# Editing a nanobody against a DUF4258 protein

The starting design is a 124-residue nanobody, modelled with all three of its binding loops (CDRs) against a DUF4258 domain-containing protein from Bacteroidales. The structures and binding effects described here may be plausible, but they are computed, not measured.

Target sequence: MLDSMKFIFSKHAEEQMLRRGLDKDQVLTVIQNPDEIIADDSEEVVIFQSVIKENEQLFLLRVFINRSKQPKRIVTLYKTTKIKKYYEGKI

Starting nanobody: QVKLEESGGGSVQTGGSLRLTCAASGRTPLNYAMGWFRQAPGKEREFVSGIQKVLGLTGYADSVKGRFTISRDNAKNTVDLQMNSLKPEDTAIYYCAAYRVTPTGKYDEDLAYWGQGTQVTVSS

Predicted complex (target, then binder):
Amino acid sequence: MLDSMKFIFSKHAEEQMLRRGLDKDQVLTVIQNPDEIIADDSEEVVIFQSVIKENEQLFLLRVFINRSKQPKRIVTLYKTTKIKKYYEGKI
Amino acid sequence: QVKLEESGGGSVQTGGSLRLTCAASGRTPLNYAMGWFRQAPGKEREFVSGIQKVLGLTGYADSVKGRFTISRDNAKNTVDLQMNSLKPEDTAIYYCAAYRVTPTGKYDEDLAYWGQGTQVTVSS
């Protein structure tokens, strides 16, 4: 169980969650158990992403995290139906 | 292939300390955590502690919180478990693992990589 770290949600991330009907539990689940992580060694911002199903439709939930400071900051997030554009795993 | 090698096990008295080290050779996917599981005689293997590769998120079983500390050295590809205030109930074989949690909240034994285990014995 990997949930001992606190995160700061930026104001922009909180607005995106409200607009898109996402709650903190969905975001934390992606962070704790992502399907994919996109990280470059030189990048302060990393992407944690997972395919989720809502109302019989598949979305990719992408969570952008600045890891350069403590506590780590969720900068932005979104869900998209354009899964193949960003997702390298099998759907 | 990933190989995991544990070291640092042994015998100590109640209240003592041990430091376990797991050295990994090869690569696991970025979304795998590394950590420690233990199995006492006659019991099922149980989660002890884990640390995420990318964000360094840590987790501990309730029975070890405040006594054990997990840390990771990405350059050396090692994970350490500092075990303080040891009790007789901590006696077990400790296994290093590289693992991920399934959507149902269980770790996926079929996709996990395991070390051979190291014995920790805590006497009264």
């Amino acid at each position: 169980m990997l949930d001992s770290m606190k995160f700061i949600f930026s104001k922009h991330a909180e607005e995106q969650m409200l607009r898109r009907g996402l709650d903190k539990d969905q975001v934390l689940t992606v962070i704790q158990n992502p399907d994919e992580i996109i990280a470059d060694d030189s990048e302060e911002v990393v992407i944690f992403q997972s395919v989720i199903k809502e109302n019989e439709q598949l979305f990719l939930l992408r969570v952008f995290i600045n890891r350069s400071k403590q506590p780590k900051r969720i900068v932005t997030l979104y869900k998209t139906t354009k899964i193949k554009k960003y997702y390298e795993g099998k759907i | 292939q990933v190989k995991l090698e544990e070291s640092g096990g042994g015998s100590v008295q109640t209240g003592g300390s041990l430091r376990l080290t797991c050295a990994a050779s090869g690569r696991t996917p970025l979304n795998y955590a590394m950590g420690w599981f233990r199995q006492a005689p006659g019991k099922e293997r149980e989660f002890v502690s884990g640390i995420q590769k990318v964000l360094g998120l840590t987790g501990y079983a309730d029975s070890v919180k405040g006594r054990f500390t997990i840390s990771r050295d990405n350059a050396k590809n090692t994970v350490d478990l500092q075990m303080n205030s040891l009790k007789p109930e901590d006696t077990a074989i400790y296994y290093c693992a590289a693992y991920r949690v399934t959507p149902t909240g269980k770790y996926d034994e079929d996709l996990a990589y395991w070390g051979q285990g190291t014995q920790v014995t805590v006497s009264s």

Numbering runs sequentially along each chain, with no antibody scheme.

In CDR1, L30 and N31 rest against target I37, and N31 hydrogen-bonds to the backbone of target P34 and D35. In CDR2, V54, L55 and L57 cover a hydrophobic patch that includes target F7, V46, F48 and I65, while Q52 lies against target F48 and hydrogen-bonds to the backbone of target I31. In CDR3, R100 forms a salt bridge with target D35, and V101 meets target N33.

Each mutant is built from the best design so far, the incumbent, and compared with it.

## CDR1 and CDR2

Would A to L at position 33 strengthen the binder's grip? Yes, predicted binding is stronger, and this mutant becomes the incumbent. The alanine only grazes target L2, whereas the longer leucine settles against it. Binder K65 also gains a salt bridge with target D3, and the backbones of binder Y60 and L55 gain hydrogen bonds to target D3 and K72, respectively. Binder Q52 loses its bond to target I31. The benefit may come from filling space beside the target's N-terminus, or from these wider adjustments.

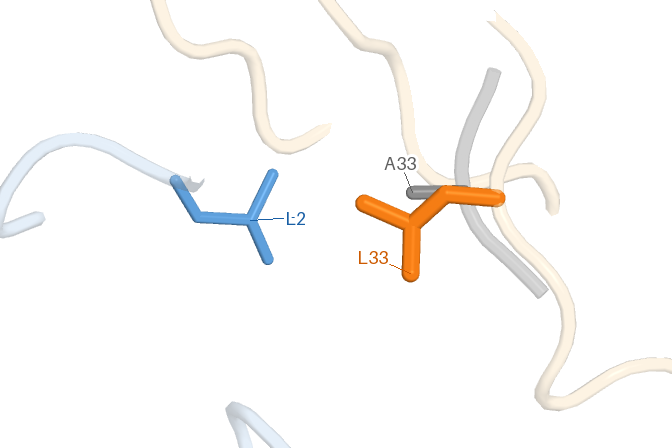
A to L at position 33 beside target L2, with the old side chain in gray, the new one in orange and the target in blue. Throughout, dashed lines are the polar contacts of just the one model drawn; the text follows the consensus of the predictions, so the two can differ.

What happens to affinity with V to M at position 54, L to M at position 55, G to Y at position 59 and R to M at position 100? Predicted affinity falls sharply, so the incumbent stays. Both CDR2 methionines still reach the hydrophobic patch, but the binder shifts. Its L33 and F47 lose their contacts with target L2 and M1, and the salt bridge to target D35 disappears. A bulky tyrosine replacing glycine beside the target's N-terminus could force that shift, though this mutant cannot separate the edits.

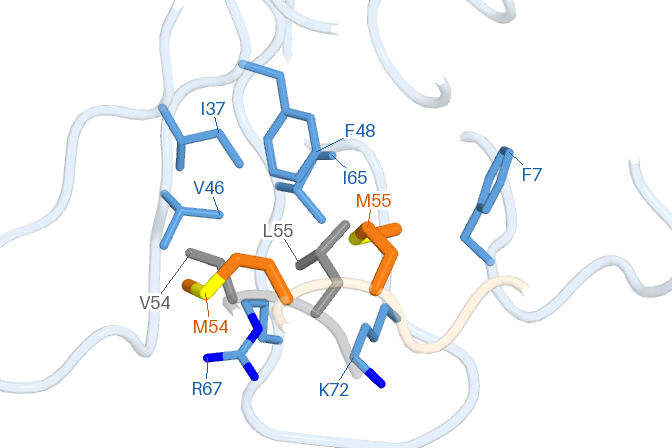
L to M at position 55 and V to M at position 54, among target F7, I37, V46, F48, I65, R67 and K72.

## CDR3 and the rim of the interface

Briefly, what does Y to K at position 107 do for binding? It has no clear predicted effect and is not kept. Lysine lies against target M1 as tyrosine does, perhaps using its hydrocarbon stem in place of the ring. Binder Q52 regains its hydrogen bond to target I31, while binder L55 loses its bond to target K72.

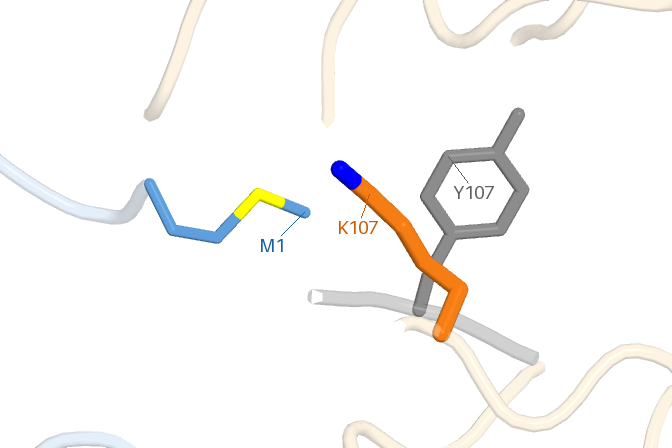
Y to K at position 107, beside target M1.

Would K to R at position 106 tighten the grip? No, predicted binding stays roughly where it was, and lysine remains. Both side chains are long and positively charged, and both merely brush target M1.

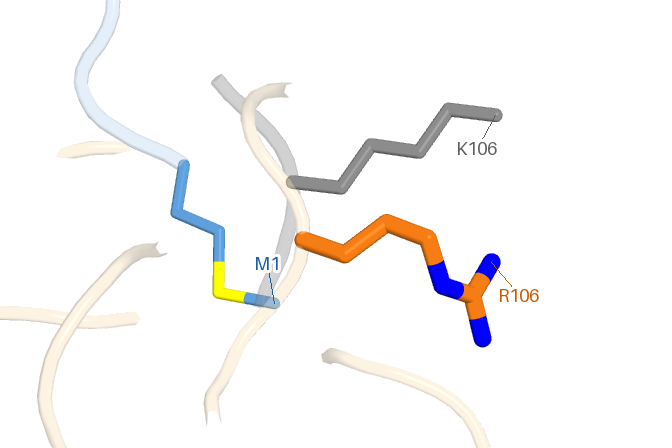
K to R at position 106, with target M1.

How does Y to V at position 107 affect affinity? Predicted affinity increases, making this the incumbent. Valine has less contact with target M1 than tyrosine does, but elsewhere binder R100 gains a hydrogen bond to target N33, and binder V101 closes against the same residue. One reading is that a short, branched side chain lets CDR3 settle in a way that the longer tyrosine and lysine do not.

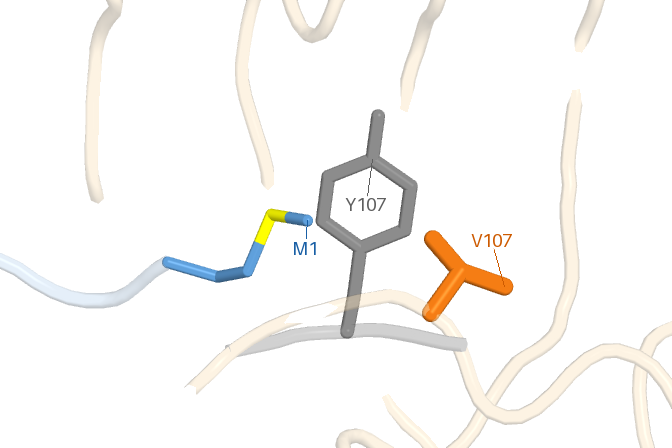
Y to V at position 107, beside target M1.

What about K to R at position 53? Predicted binding is essentially unchanged, and the edit is dropped. Although its CDR2 neighbours sit in the interface, neither side chain at this position makes lasting contact with the target.

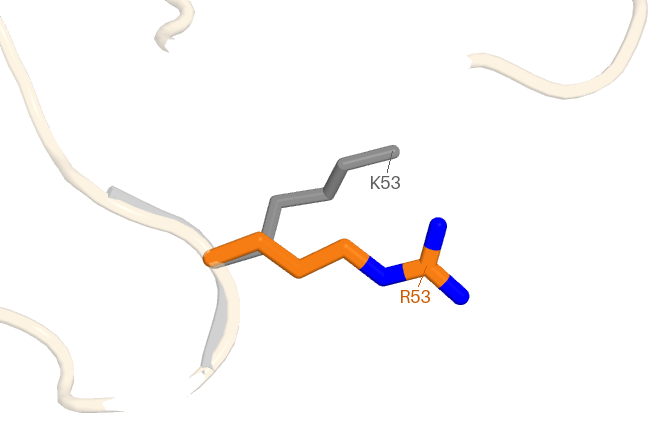
K to R at position 53, with no target residue close enough to draw.

Would P to T at position 103 strengthen binding? No, the modelled grip is about the same, so proline stays. Neither residue engages the target steadily, and the loop appears to tolerate losing proline's rigidity here.

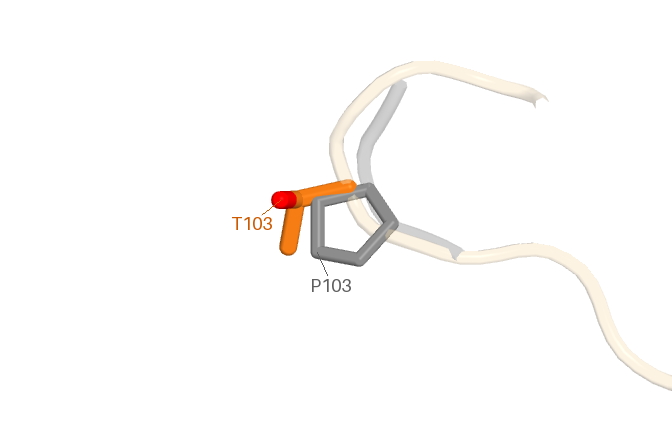
P to T at position 103, with no target residue near enough to show.

## CDR1 beside target I37

What is the effect of N to D at position 31 on affinity? Predicted affinity decreases, and the incumbent stands. Aspartate keeps the contact with target I37 but loses the hydrogen bonds to the backbone of target P34 and D35. The likely reason is that asparagine's amide can donate hydrogen bonds to backbone carbonyls, while aspartate's similarly shaped carboxylate cannot. Its negative charge may also be unwelcome near target D35 and E36.

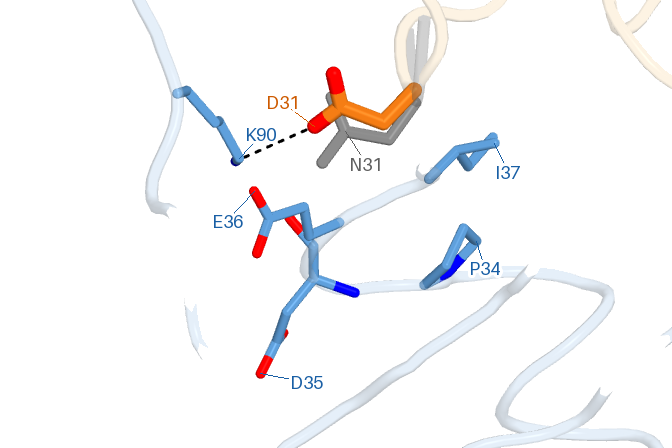
N to D at position 31, with target P34, D35, E36, I37 and K90.

In short, what does L to G at position 30 do? It impairs predicted binding and is discarded. Leucine nestles against target I37, which glycine can hardly reach. Lost hydrophobic contact, and perhaps a floppier loop, seem to outweigh a gained contact between binder L57 and target F7.

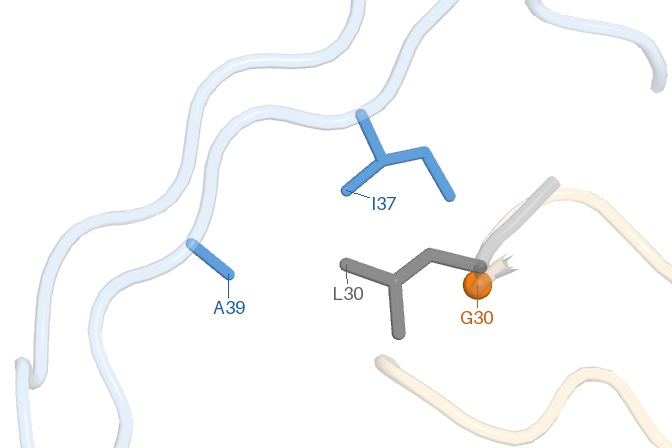
L to G at position 30, near target I37 and A39.

## The hydrophobic patch and target D35

Would L to W at position 55 give a firmer hold? No, the predicted grip is far weaker, and leucine stays. In the incumbent it fits among target F7, F48, I65, R67 and K72, with a hydrogen bond from its backbone to that lysine. The mutant cannot be placed reliably on the target, so its contacts are unknown. Tryptophan is hydrophobic too, but its double ring is probably too large for this space.

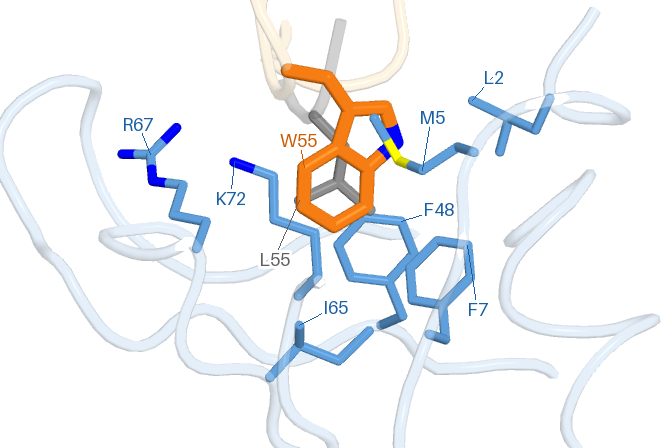
L to W at position 55, with target L2, M5, F7, F48, I65, R67 and K72.

How does affinity respond to L to H at position 55, Y to M at position 99, R to N at position 100 and T to R at position 102? Predicted affinity drops steeply, and none is kept. The original residues meet the hydrophobic patch and target M1, N33, P34 and D35, but the mutant has no dependable binding position. Putting polar histidine into the patch is a plausible cause, though the other edits may contribute.

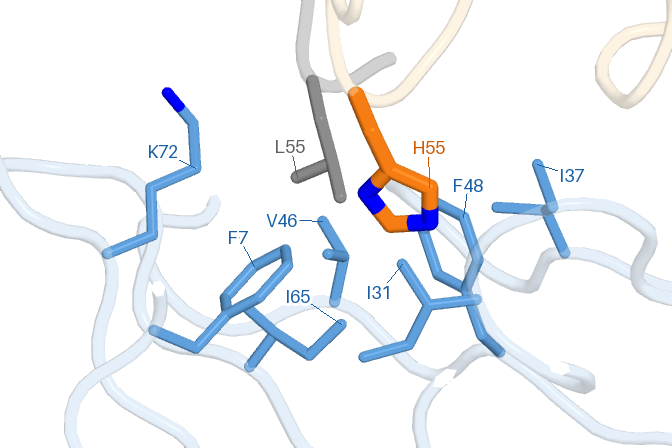
L to H at position 55, with the mutant laid onto the incumbent's pose among target F7, I31, I37, V46, F48, I65 and K72.

And R to T at position 100, on its own? It has no discernible effect on predicted binding, so arginine remains. Arginine forms a salt bridge with target D35 and hydrogen-bonds to target N33 and the backbone of P34, whereas threonine holds no stable contact. The contacts do not explain this tolerance, although exposed polar interactions often yield little because water competes for the same groups.

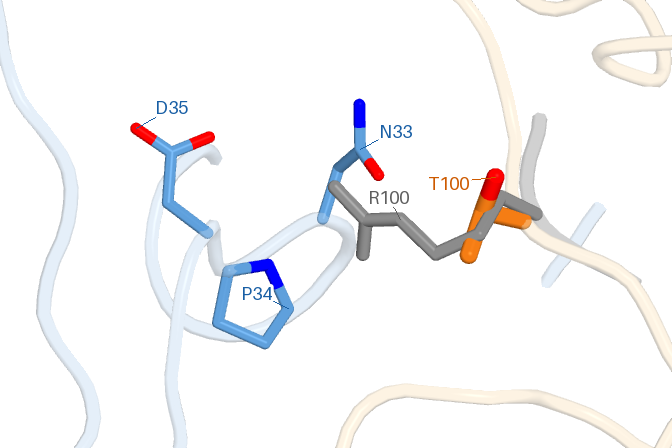
R to T at position 100, beside target N33, P34 and D35.

## Around the target's N-terminus

Would L to N at position 33 improve the grip? No, predicted binding is about level, and leucine is retained. Asparagine only skims target L2, so leucine's snug contact appears dispensable in this incumbent. That cautions against crediting the earlier gain over alanine to hydrophobic contact alone.

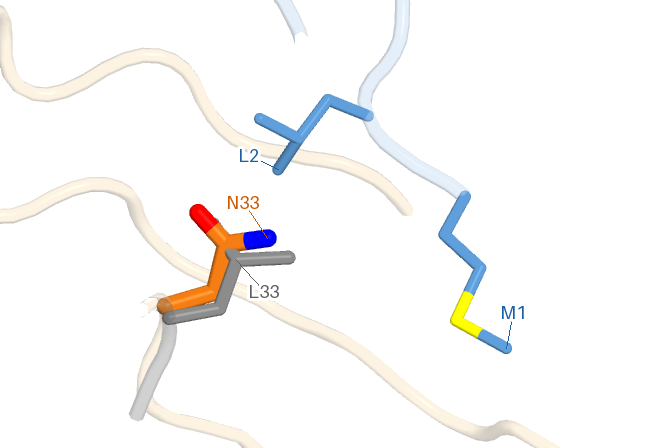
L to N at position 33, near target M1 and L2.

What does G to V at position 59 do to affinity? Predicted affinity decreases greatly, and the edit is rejected. Glycine lies lightly against target M1, L2 and D3, while valine grazes only M1. Binder L33 loses its contact with target L2, and framework residues F37 and F47 lose theirs with target M1, although binder L57 gains contact with target F7. Glycine probably leaves room for the target's N-terminus, which also fits the earlier mutant carrying tyrosine here.

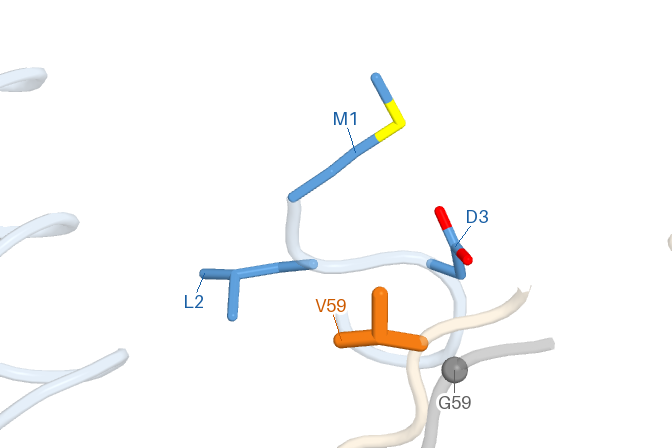
G to V at position 59, beside target M1, L2 and D3.

What about combining Q to L at position 52, T to I at position 58, Y to D at position 99 and G to S at position 105? This severely impairs predicted binding, so the incumbent stays. Before the edits, binder Q52 rests on target F48, binder T58 shares a backbone hydrogen bond with target D3, and binder Y99 and, faintly, G105 touch target M1. The mutant's placement is too uncertain to say what survives. Charged aspartate would seem a poor partner for methionine, but no edit can be singled out.

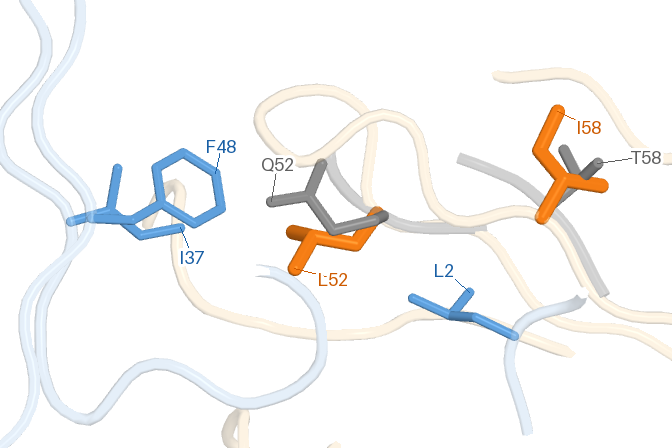
Q to L at position 52 and T to I at position 58, with the mutant laid onto the incumbent's pose near target L2, I37 and F48.

Would T to I at position 28, Y to F at position 99, V to P at position 101 and E to P at position 109 strengthen the grip? Yes, predicted binding improves, and all four pass into the incumbent. Binder F99 and P101 preserve their predecessors' contacts with target M1, and P101 keeps both the contact and the backbone hydrogen bond with target N33. Positions 28 and 109 have no settled target contact before or after. Binder V54 gains contact with target A39, but otherwise the contacts explain little. The prolines might stiffen CDR3 in a useful shape, though the credit belongs to the group.

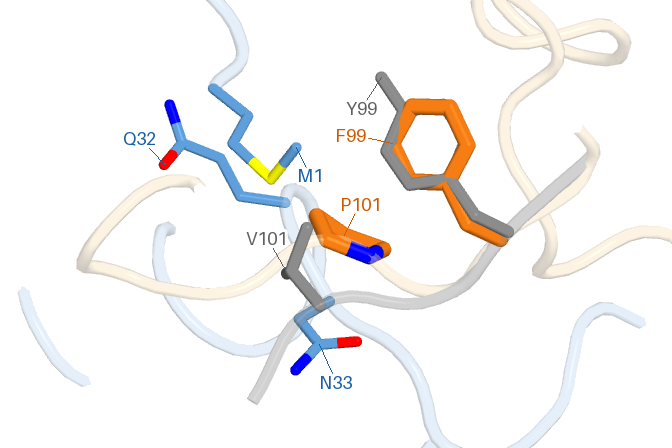
V to P at position 101 and Y to F at position 99, with target M1, Q32 and N33.

Briefly, does K to G at position 106 change binding? The prediction shows no real effect, and lysine stays. In this incumbent, lysine has no persistent target contact, and glycine just brushes target M1. Binder R100 gains closer contact with target N33 and a hydrogen bond to its backbone, without evident benefit.

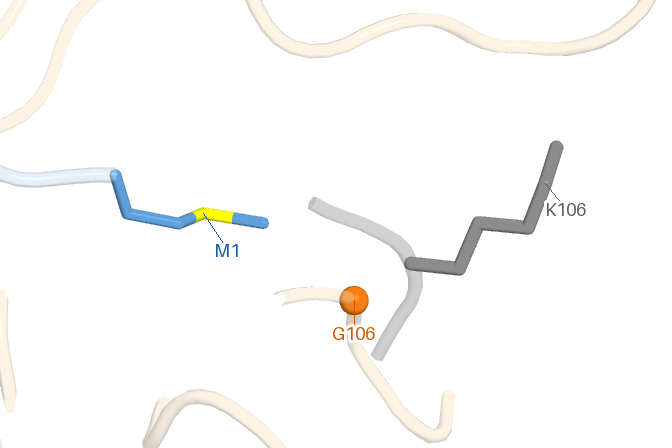
K to G at position 106, near target M1.

## The interface as a whole

The best design carries A to L at position 33 and Y to V at position 107, plus the joint edits T to I at position 28, Y to F at position 99, V to P at position 101 and E to P at position 109. It is predicted to bind far better than the start, with a confidently modelled interface.

Final nanobody: QVKLEESGGGSVQTGGSLRLTCAASGRIPLNYLMGWFRQAPGKEREFVSGIQKVLGLTGYADSVKGRFTISRDNAKNTVDLQMNSLKPEDTAIYYCAAFRPTPTGKVDPDLAYWGQGTQVTVSS

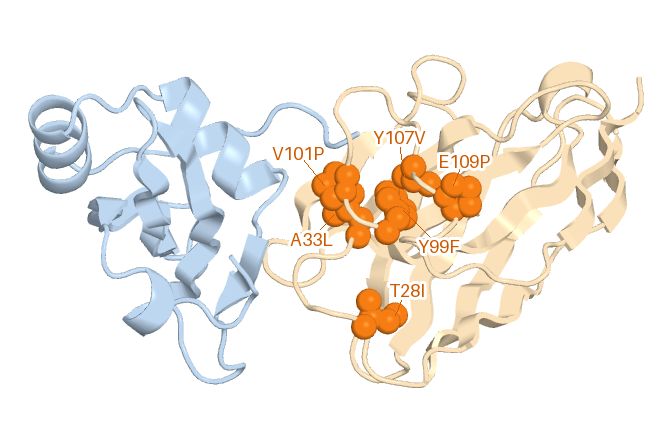
The final complex, with the target in pale blue, the binder in pale orange and side chains that differ from the start as orange spheres.

The predictions favor a binder that covers the hydrophobic patch around target F7 and F48 with moderately sized aliphatic side chains, here V54, L55 and L57. In CDR1, they favor a hydrophobic residue at position 30 against target I37 and a hydrogen-bond donor at position 31 facing the backbone of target P34 and D35.

They also favor room for the target's N-terminus. With glycine at position 59, binder F37, F47, F99 and P101 gather around target M1, while binder T58 and K65 hold target D3. Leucine fares better than alanine at position 33, though asparagine serves about as well as leucine, and compact valine is preferred at position 107. Positions 53, 100, 103 and 106 tolerate the single edits tried, even at the cost of a salt bridge.

The edits to avoid, by these predictions, are stripping the side chain from position 30, swapping the amide at position 31 for an acid, putting a large ring at position 55 and adding bulk at position 59.